# Mutating a minibinder against UPF0248 protein ENM72_04795

The target is UPF0248 protein ENM72_04795, from a Desulfurococcaceae archaeon.

Target sequence: MFKVGVLAIKRLENYELIKKIIHTTPAEELGDYVIVVLDRKTISSLKEIKASEITKLMKDRLILGDAVIPLHRVVEIRRRGEVLWRRGA

Starting minibinder: SLEELYREVFALADLALAELEKPENGRLSPESMEKVRGYFAEMMELARAAGAEEVFRQAEEYLLYIENQAEFASPEGSRELMDDFRADLEALQ

Predicted starting complex, target first:
Amino acid sequence: MFKVGVLAIKRLENYELIKKIIHTTPAEELGDYVIVVLDRKTISSLKEIKASEITKLMKDRLILGDAVIPLHRVVEIRRRGEVLWRRGA
Amino acid sequence: SLEELYREVFALADLALAELEKPENGRLSPESMEKVRGYFAEMMELARAAGAEEVFRQAEEYLLYIENQAEFASPEGSRELMDDFRADLEALQ
């Protein structure tokens, strides 16, 4: 008899949303999406990037050309100023 | 008490980080990952018992980030993630 881990199917909401945006949004509209990231952990400094700047999405990080942003530092995602997702909301 | 909760959660976080700093060939072993899951499960149970819903949610969320990075683990990345976890918990205090 096996116990299946019912809670084993959990997904990162920010990852799934960014994945959806990248795969379903025409390239000319990717600039409408703003991803807010924590810039430095010592101060609540926030940095905004546009989804059009992402060159690759990995399970744990965003690649922006030469820069790398860990997904746990993504705190908010907006479209045209409207919040679609906020960390801890 | 909440002071006791945070003390225990931070001790568990230290144990988890020690495991996360043991990748082999750029990935965390299944054994180490299982220990880390256990430590986070203890954090979540302690938080649940104390009624600390936000501590529970943070521990749950960070375990997901850890599991997603396990295939690309590095000691430096693990330390950065766990430092951020501690900082987020300290902000709740």

Nothing here is measured in the lab; all structures and binding effects are computational predictions.

1. The variant with E61M and D84E shows a large loss in predicted affinity. In the starting design, our template, binder Glu61 forms a salt bridge with target Arg87, while binder Asp84 pairs with target Arg73 and hydrogen-bonds to target His72. Methionine removes one charge and glutamate lengthens the other's reach, but the variant cannot be placed reliably, and either could be responsible.

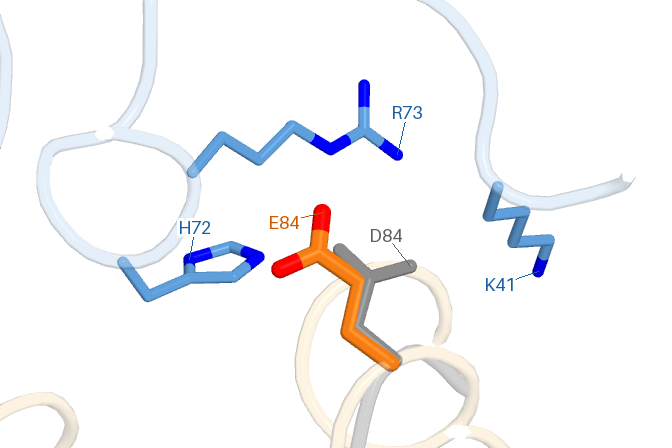
D84E overlaid on the template's pose near target Lys41, His72 and Arg73, with the old side chain gray, the new one orange and target residues blue. In every panel, a dashed line is a polar contact in that particular model; some don't hold up in repeat predictions, and the text doesn't count them.

2. The way I read the prediction, L81I with D84G is a heavy loss for binding. Binder Leu81 and Asp84 both rest against target His72 in the template, and the variant's position is uncertain. Glycine removes the carboxylate and may loosen the helix, though isoleucine's different shape could also matter.

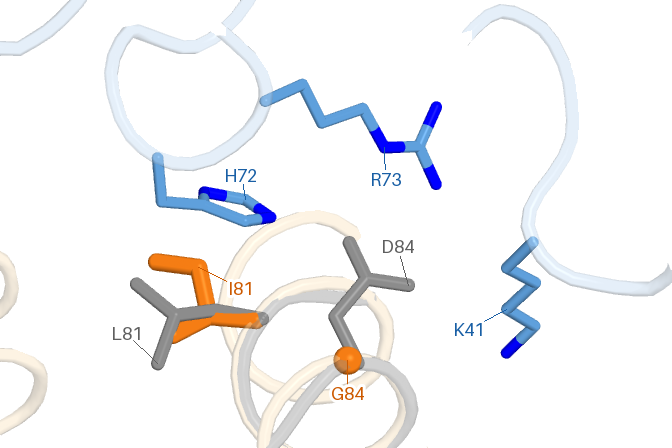
D84G and L81I overlaid on the template's pose near target Lys41, His72 and Arg73.

3. With R57M and L81Y in place, the target is predicted to be engaged far worse than by the template. Binder Arg57 only grazes target Gly88 to begin with, so I suspect tyrosine is too bulky for Leu81's spot beside target His72. With paired mutations and no dependable model, that remains a guess.

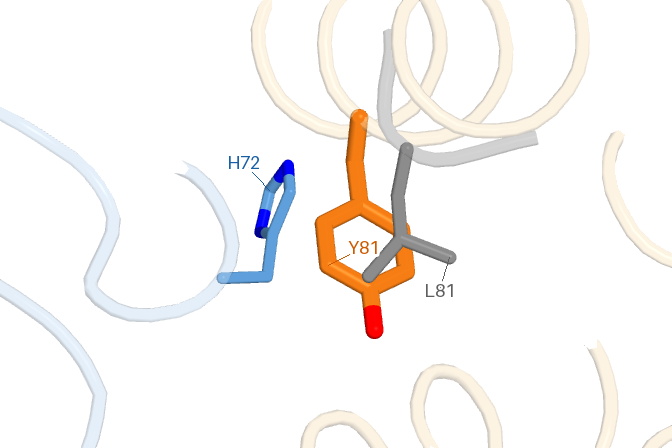
L81Y beside target His72.

4. Introducing A52M leaves predicted affinity essentially unchanged. Neither alanine nor methionine makes lasting target contact from this binder loop, so the mutation is not kept.

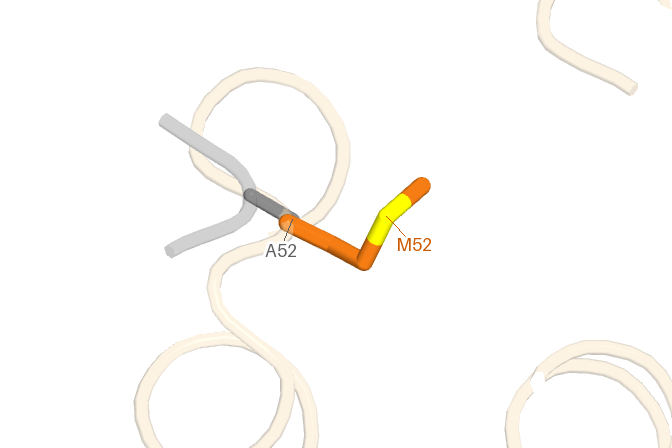
A52M, with no target residue close enough to show.

5. Under E71A and E80V, modelled binding is about the same, and the template stays. The binder gives up Glu71's faint contact with target Lys59 and Glu80's salt bridge to target Arg73; valine only brushes His72 and Arg73. Packing against target Met58 and Lys59 also fades. These contacts, including the bridge, appear dispensable here.

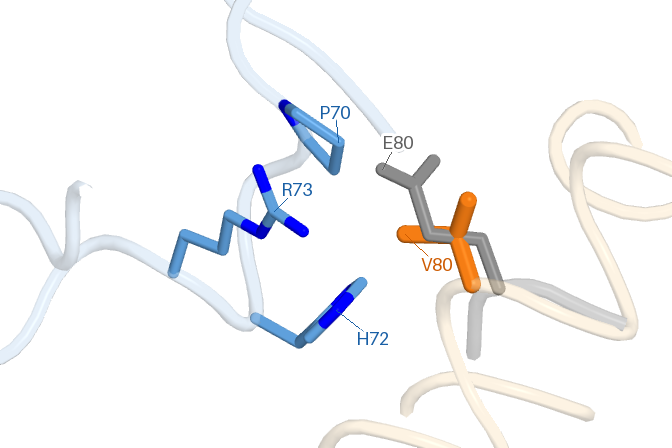
E80V near target Pro70, His72 and Arg73.

6. Variant E80Y gives a loss in predicted affinity. Binder Glu80's pairing with target Arg73 gives way to an uncertain binding mode. Since design 5 tolerates losing this charge, the ring's bulk is the likelier problem.

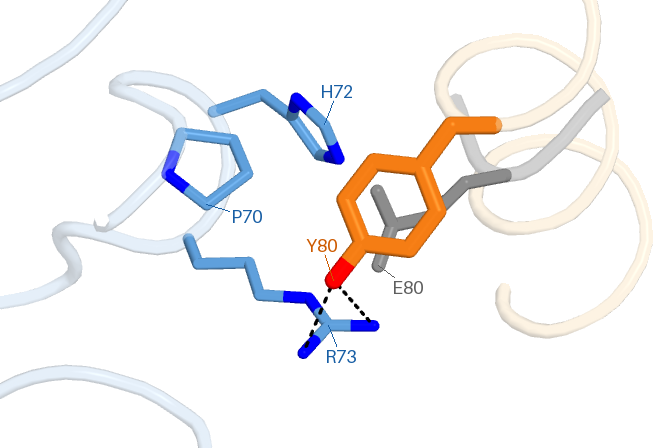
E80Y near target Pro70, His72 and Arg73.

7. As I read the model, E61Q is a non-event for binding and is not kept. Glutamine drops the salt bridge to target Arg87 and just reaches target Leu12. The binder shifts, losing hydrogen bonds from its Tyr62 to target Arg87 and its Asn68 to the target's Lys59 backbone. Position 61 apparently needs no charge.

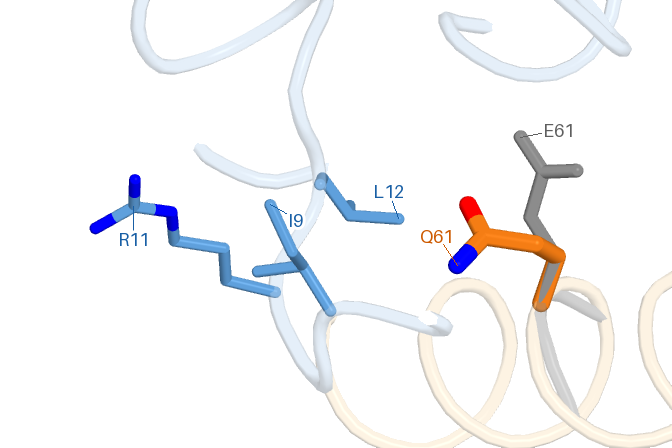
E61Q near target Ile9, Arg11 and Leu12, with the old binder overlaid on the new pose.

8. With Y62F in place, predicted engagement is far worse than the template's. Binder Tyr62 lies against target His72 and hydrogen-bonds to target Arg87; without its hydroxyl, no reliable placement emerges. The hydroxyl seems important, yet design 7 loses that bond harmlessly, so the contacts do not fully explain this.

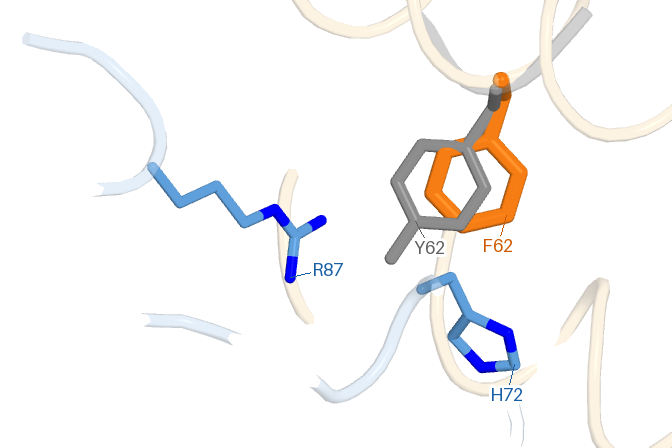
Y62F overlaid on the template's pose near target His72 and Arg87.

9. Introducing Q69A and F72H increases predicted affinity, making this the new template. Binder Ala69 still touches target Asp60. The binder's new His72 keeps phenylalanine's contact with target Met58 and adds a hydrogen bond from its own backbone to target Arg61. The smaller side chains may let this loop settle better, but neither can be credited alone.

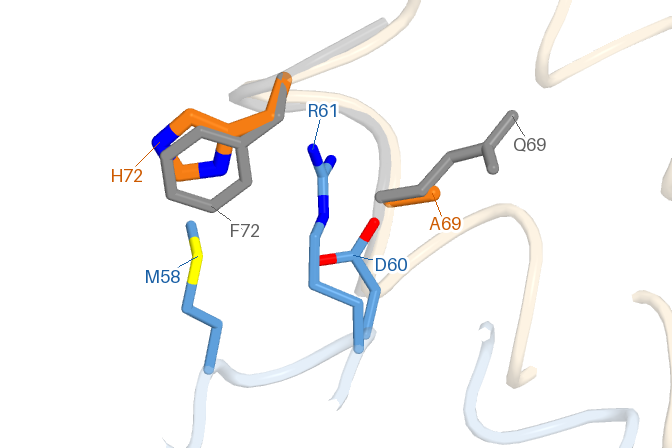
F72H and Q69A near target Met58, Asp60 and Arg61.

10. Under N68V and E80S, computed binding is much worse. Binder Val68 touches target Lys10, Leu12 and Lys59 but cannot make asparagine's hydrogen bond to the Lys59 backbone. Binder Ser80 trades the salt bridge with target Arg73 for a hydrogen bond. The binder shifts, and its His72 leaves target Met58. Given design 5, I suspect Val68 more.

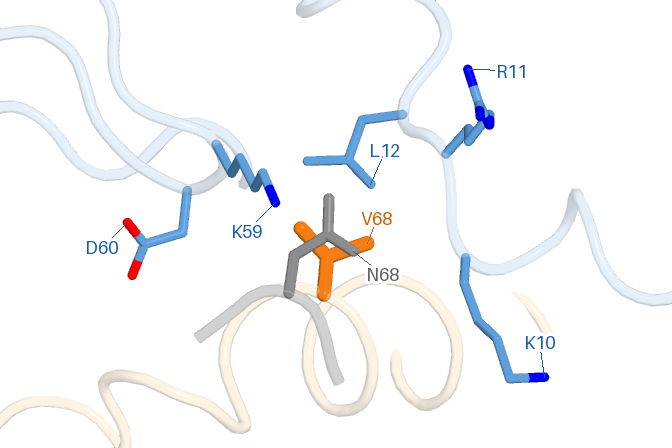
N68V near target Lys10, Leu12, Lys59 and Asp60.

11. The variant with L64E and D84E shows a large predicted loss. In the template, binder Leu64 nestles against target Lys10 and Leu12, and binder Asp84 bridges target Arg40 and Arg73 while bonding to His72. The variant has no trustworthy placement. Charging a hydrophobic contact could be costly, as could lengthening a well-fitted acid.

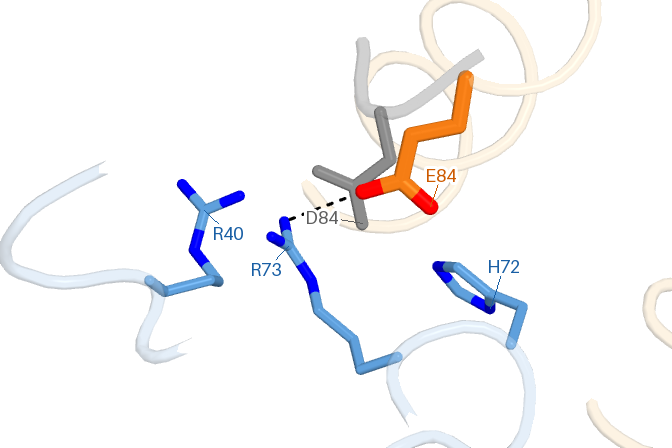
D84E near target Arg40, His72 and Arg73.

12. The way I see the prediction, Y65W with N68V is a major loss for binding. Binder Trp65 keeps tyrosine's contacts with target Leu12, Leu71 and His72, but only touches Asn14 instead of hydrogen-bonding to it. Binder Val68 meets target Lys59 and Asp60, again without the backbone bond. Extra hydrophobic surface seems a poor substitute for these polar links.

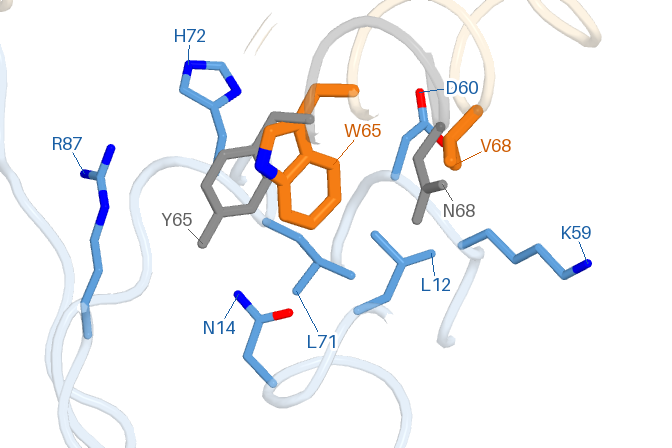
Y65W and N68V near target Leu12, Asn14, Lys59, Asp60, Leu71 and His72.

13. With A52M and E61I in place, the target is predicted to be engaged better, and this becomes the template. Binder Met52 still makes no steady contact, while Ile61 exchanges the bridge to target Arg87 for hydrophobic contact with target Ile9 and Leu12. The binder shifts: its Glu60 and Leu64 reach Ile9, with Glu60 bonding to that backbone, while its Tyr62 leaves Arg87 and its Asn68 leaves Leu12. A52M was neutral on the earlier template, so Ile61 probably drives the gain.

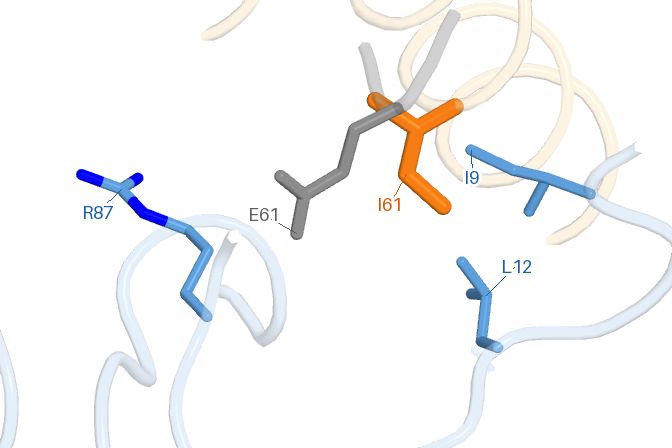
E61I near target Ile9, Leu12 and Arg87.

14. Introducing R48Y increases predicted affinity, and the template is updated again. Binder Arg48 only skims target Met1 and Phe2, whereas tyrosine settles against both and Val4. An aromatic ring plausibly suits this greasy N-terminal stretch better than a charged side chain.

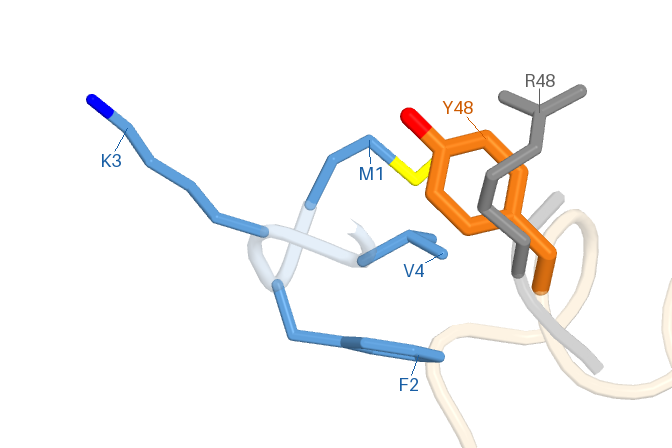
R48Y near target Met1, Phe2, Lys3 and Val4.

15. Under R57I, predicted binding is worse. In the current template, binder Arg57 hydrogen-bonds to the target backbone at Lys3, Val4 and Leu7 and lies along Leu7 and Ile9. Isoleucine loses those bonds and hardly reaches Ile9. A new contact between binder Asn68 and target Asp60 evidently does not compensate.

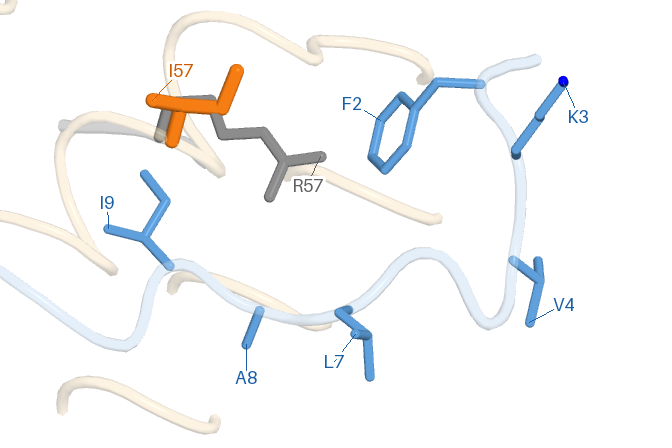
R57I near target Lys3, Val4, Leu7 and Ile9.

16. The variant with E54S and L81M reaches parity in predicted affinity and is set aside. Binder position 54 makes no steady target contact either way, and flexible Met81 takes over leucine's contact with target His72.

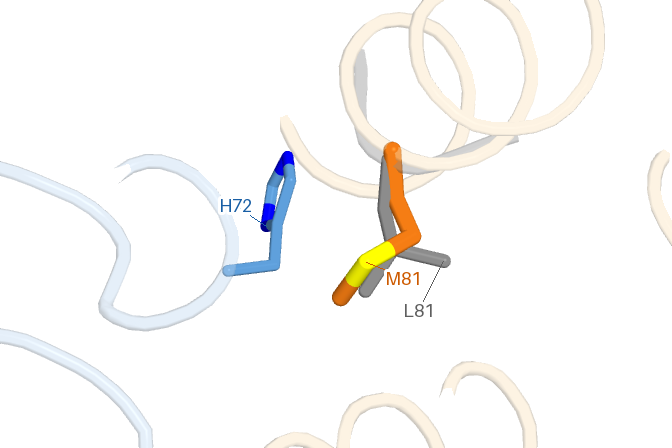
L81M beside target His72.

17. By my reading of the model, M52N with A69P is a steep loss for binding. In the template, binder Met52 only brushes target Phe2, and binder Ala69 touches target Asp60. The variant's placement is unreliable. Proline disrupting the binder's third helix is a plausible cause, though it is not tested alone.

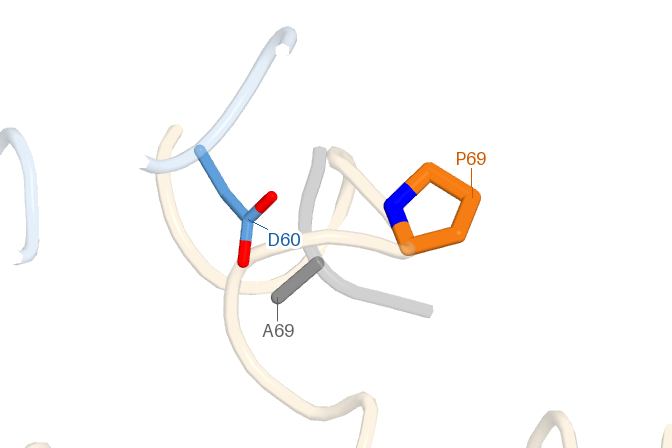
A69P overlaid on the template's pose near target Asp60.

18. With R57Y in place, the target is predicted to be engaged far worse than by the template. Tyrosine keeps contact with target Ile9 but, like isoleucine, makes none of arginine's backbone hydrogen bonds. This loop seems to need a long side chain with several hydrogen-bond donors.

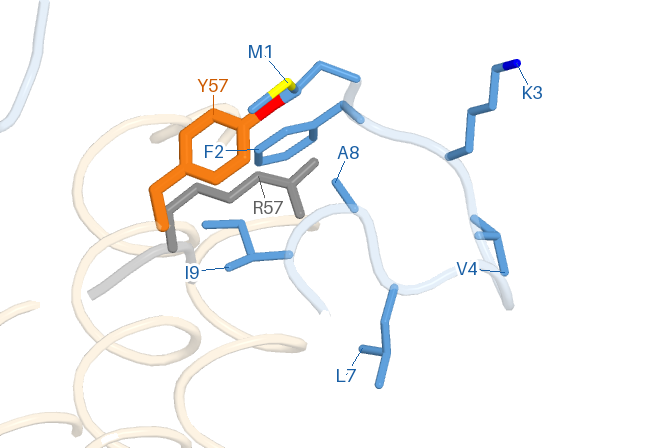
R57Y near target Lys3, Val4, Leu7 and Ile9.

The best overall is design 14, carrying R48Y, A52M, E61I, Q69A and F72H. It has a confidently modelled interface and is predicted to bind far better than the start.

Final sequence: SLEELYREVFALADLALAELEKPENGRLSPESMEKVRGYFAEMMELAYAAGMEEVFRQAEIYLLYIENAAEHASPEGSRELMDDFRADLEALQ

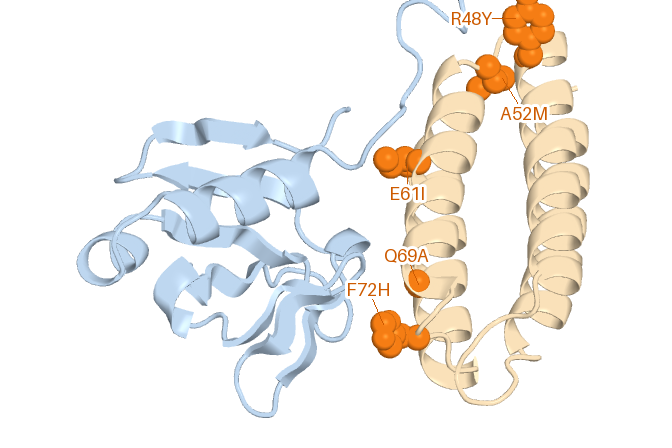
The final complex, with the target pale blue, the binder pale orange and side chains that differ from the start as orange spheres.

So what does this target want? The predictions favor hydrophobic cover along its N-terminal stretch: binder Tyr48 and Phe56 against target Phe2 and Val4, and binder Ile61 and Leu64 against target Ile9 and Leu12. They also favor hydrogen bonds to the target's loop backbone, especially from binder Arg57, with Glu60 and Asn68 supplying others.

Around target His72, the favored binder has tyrosines at 62 and 65, leucine or methionine at 81, and Asp84, which also pairs with target Arg40 and Arg73. Binder Asp88 adds bridges to target Arg40 and Arg87, while binder Ala69 and His72 together suit the target's Met58 to Arg61 segment. The original salt bridges from binder positions 61 and 80 look expendable.

The predictions argue against isoleucine or tyrosine at 57, phenylalanine at 62 and tyrosine at 80. Glu64, Trp65, Val68, Pro69, Ile81, Tyr81, Glu84 and Gly84 in the binder also look risky, though each is tested only alongside another mutation.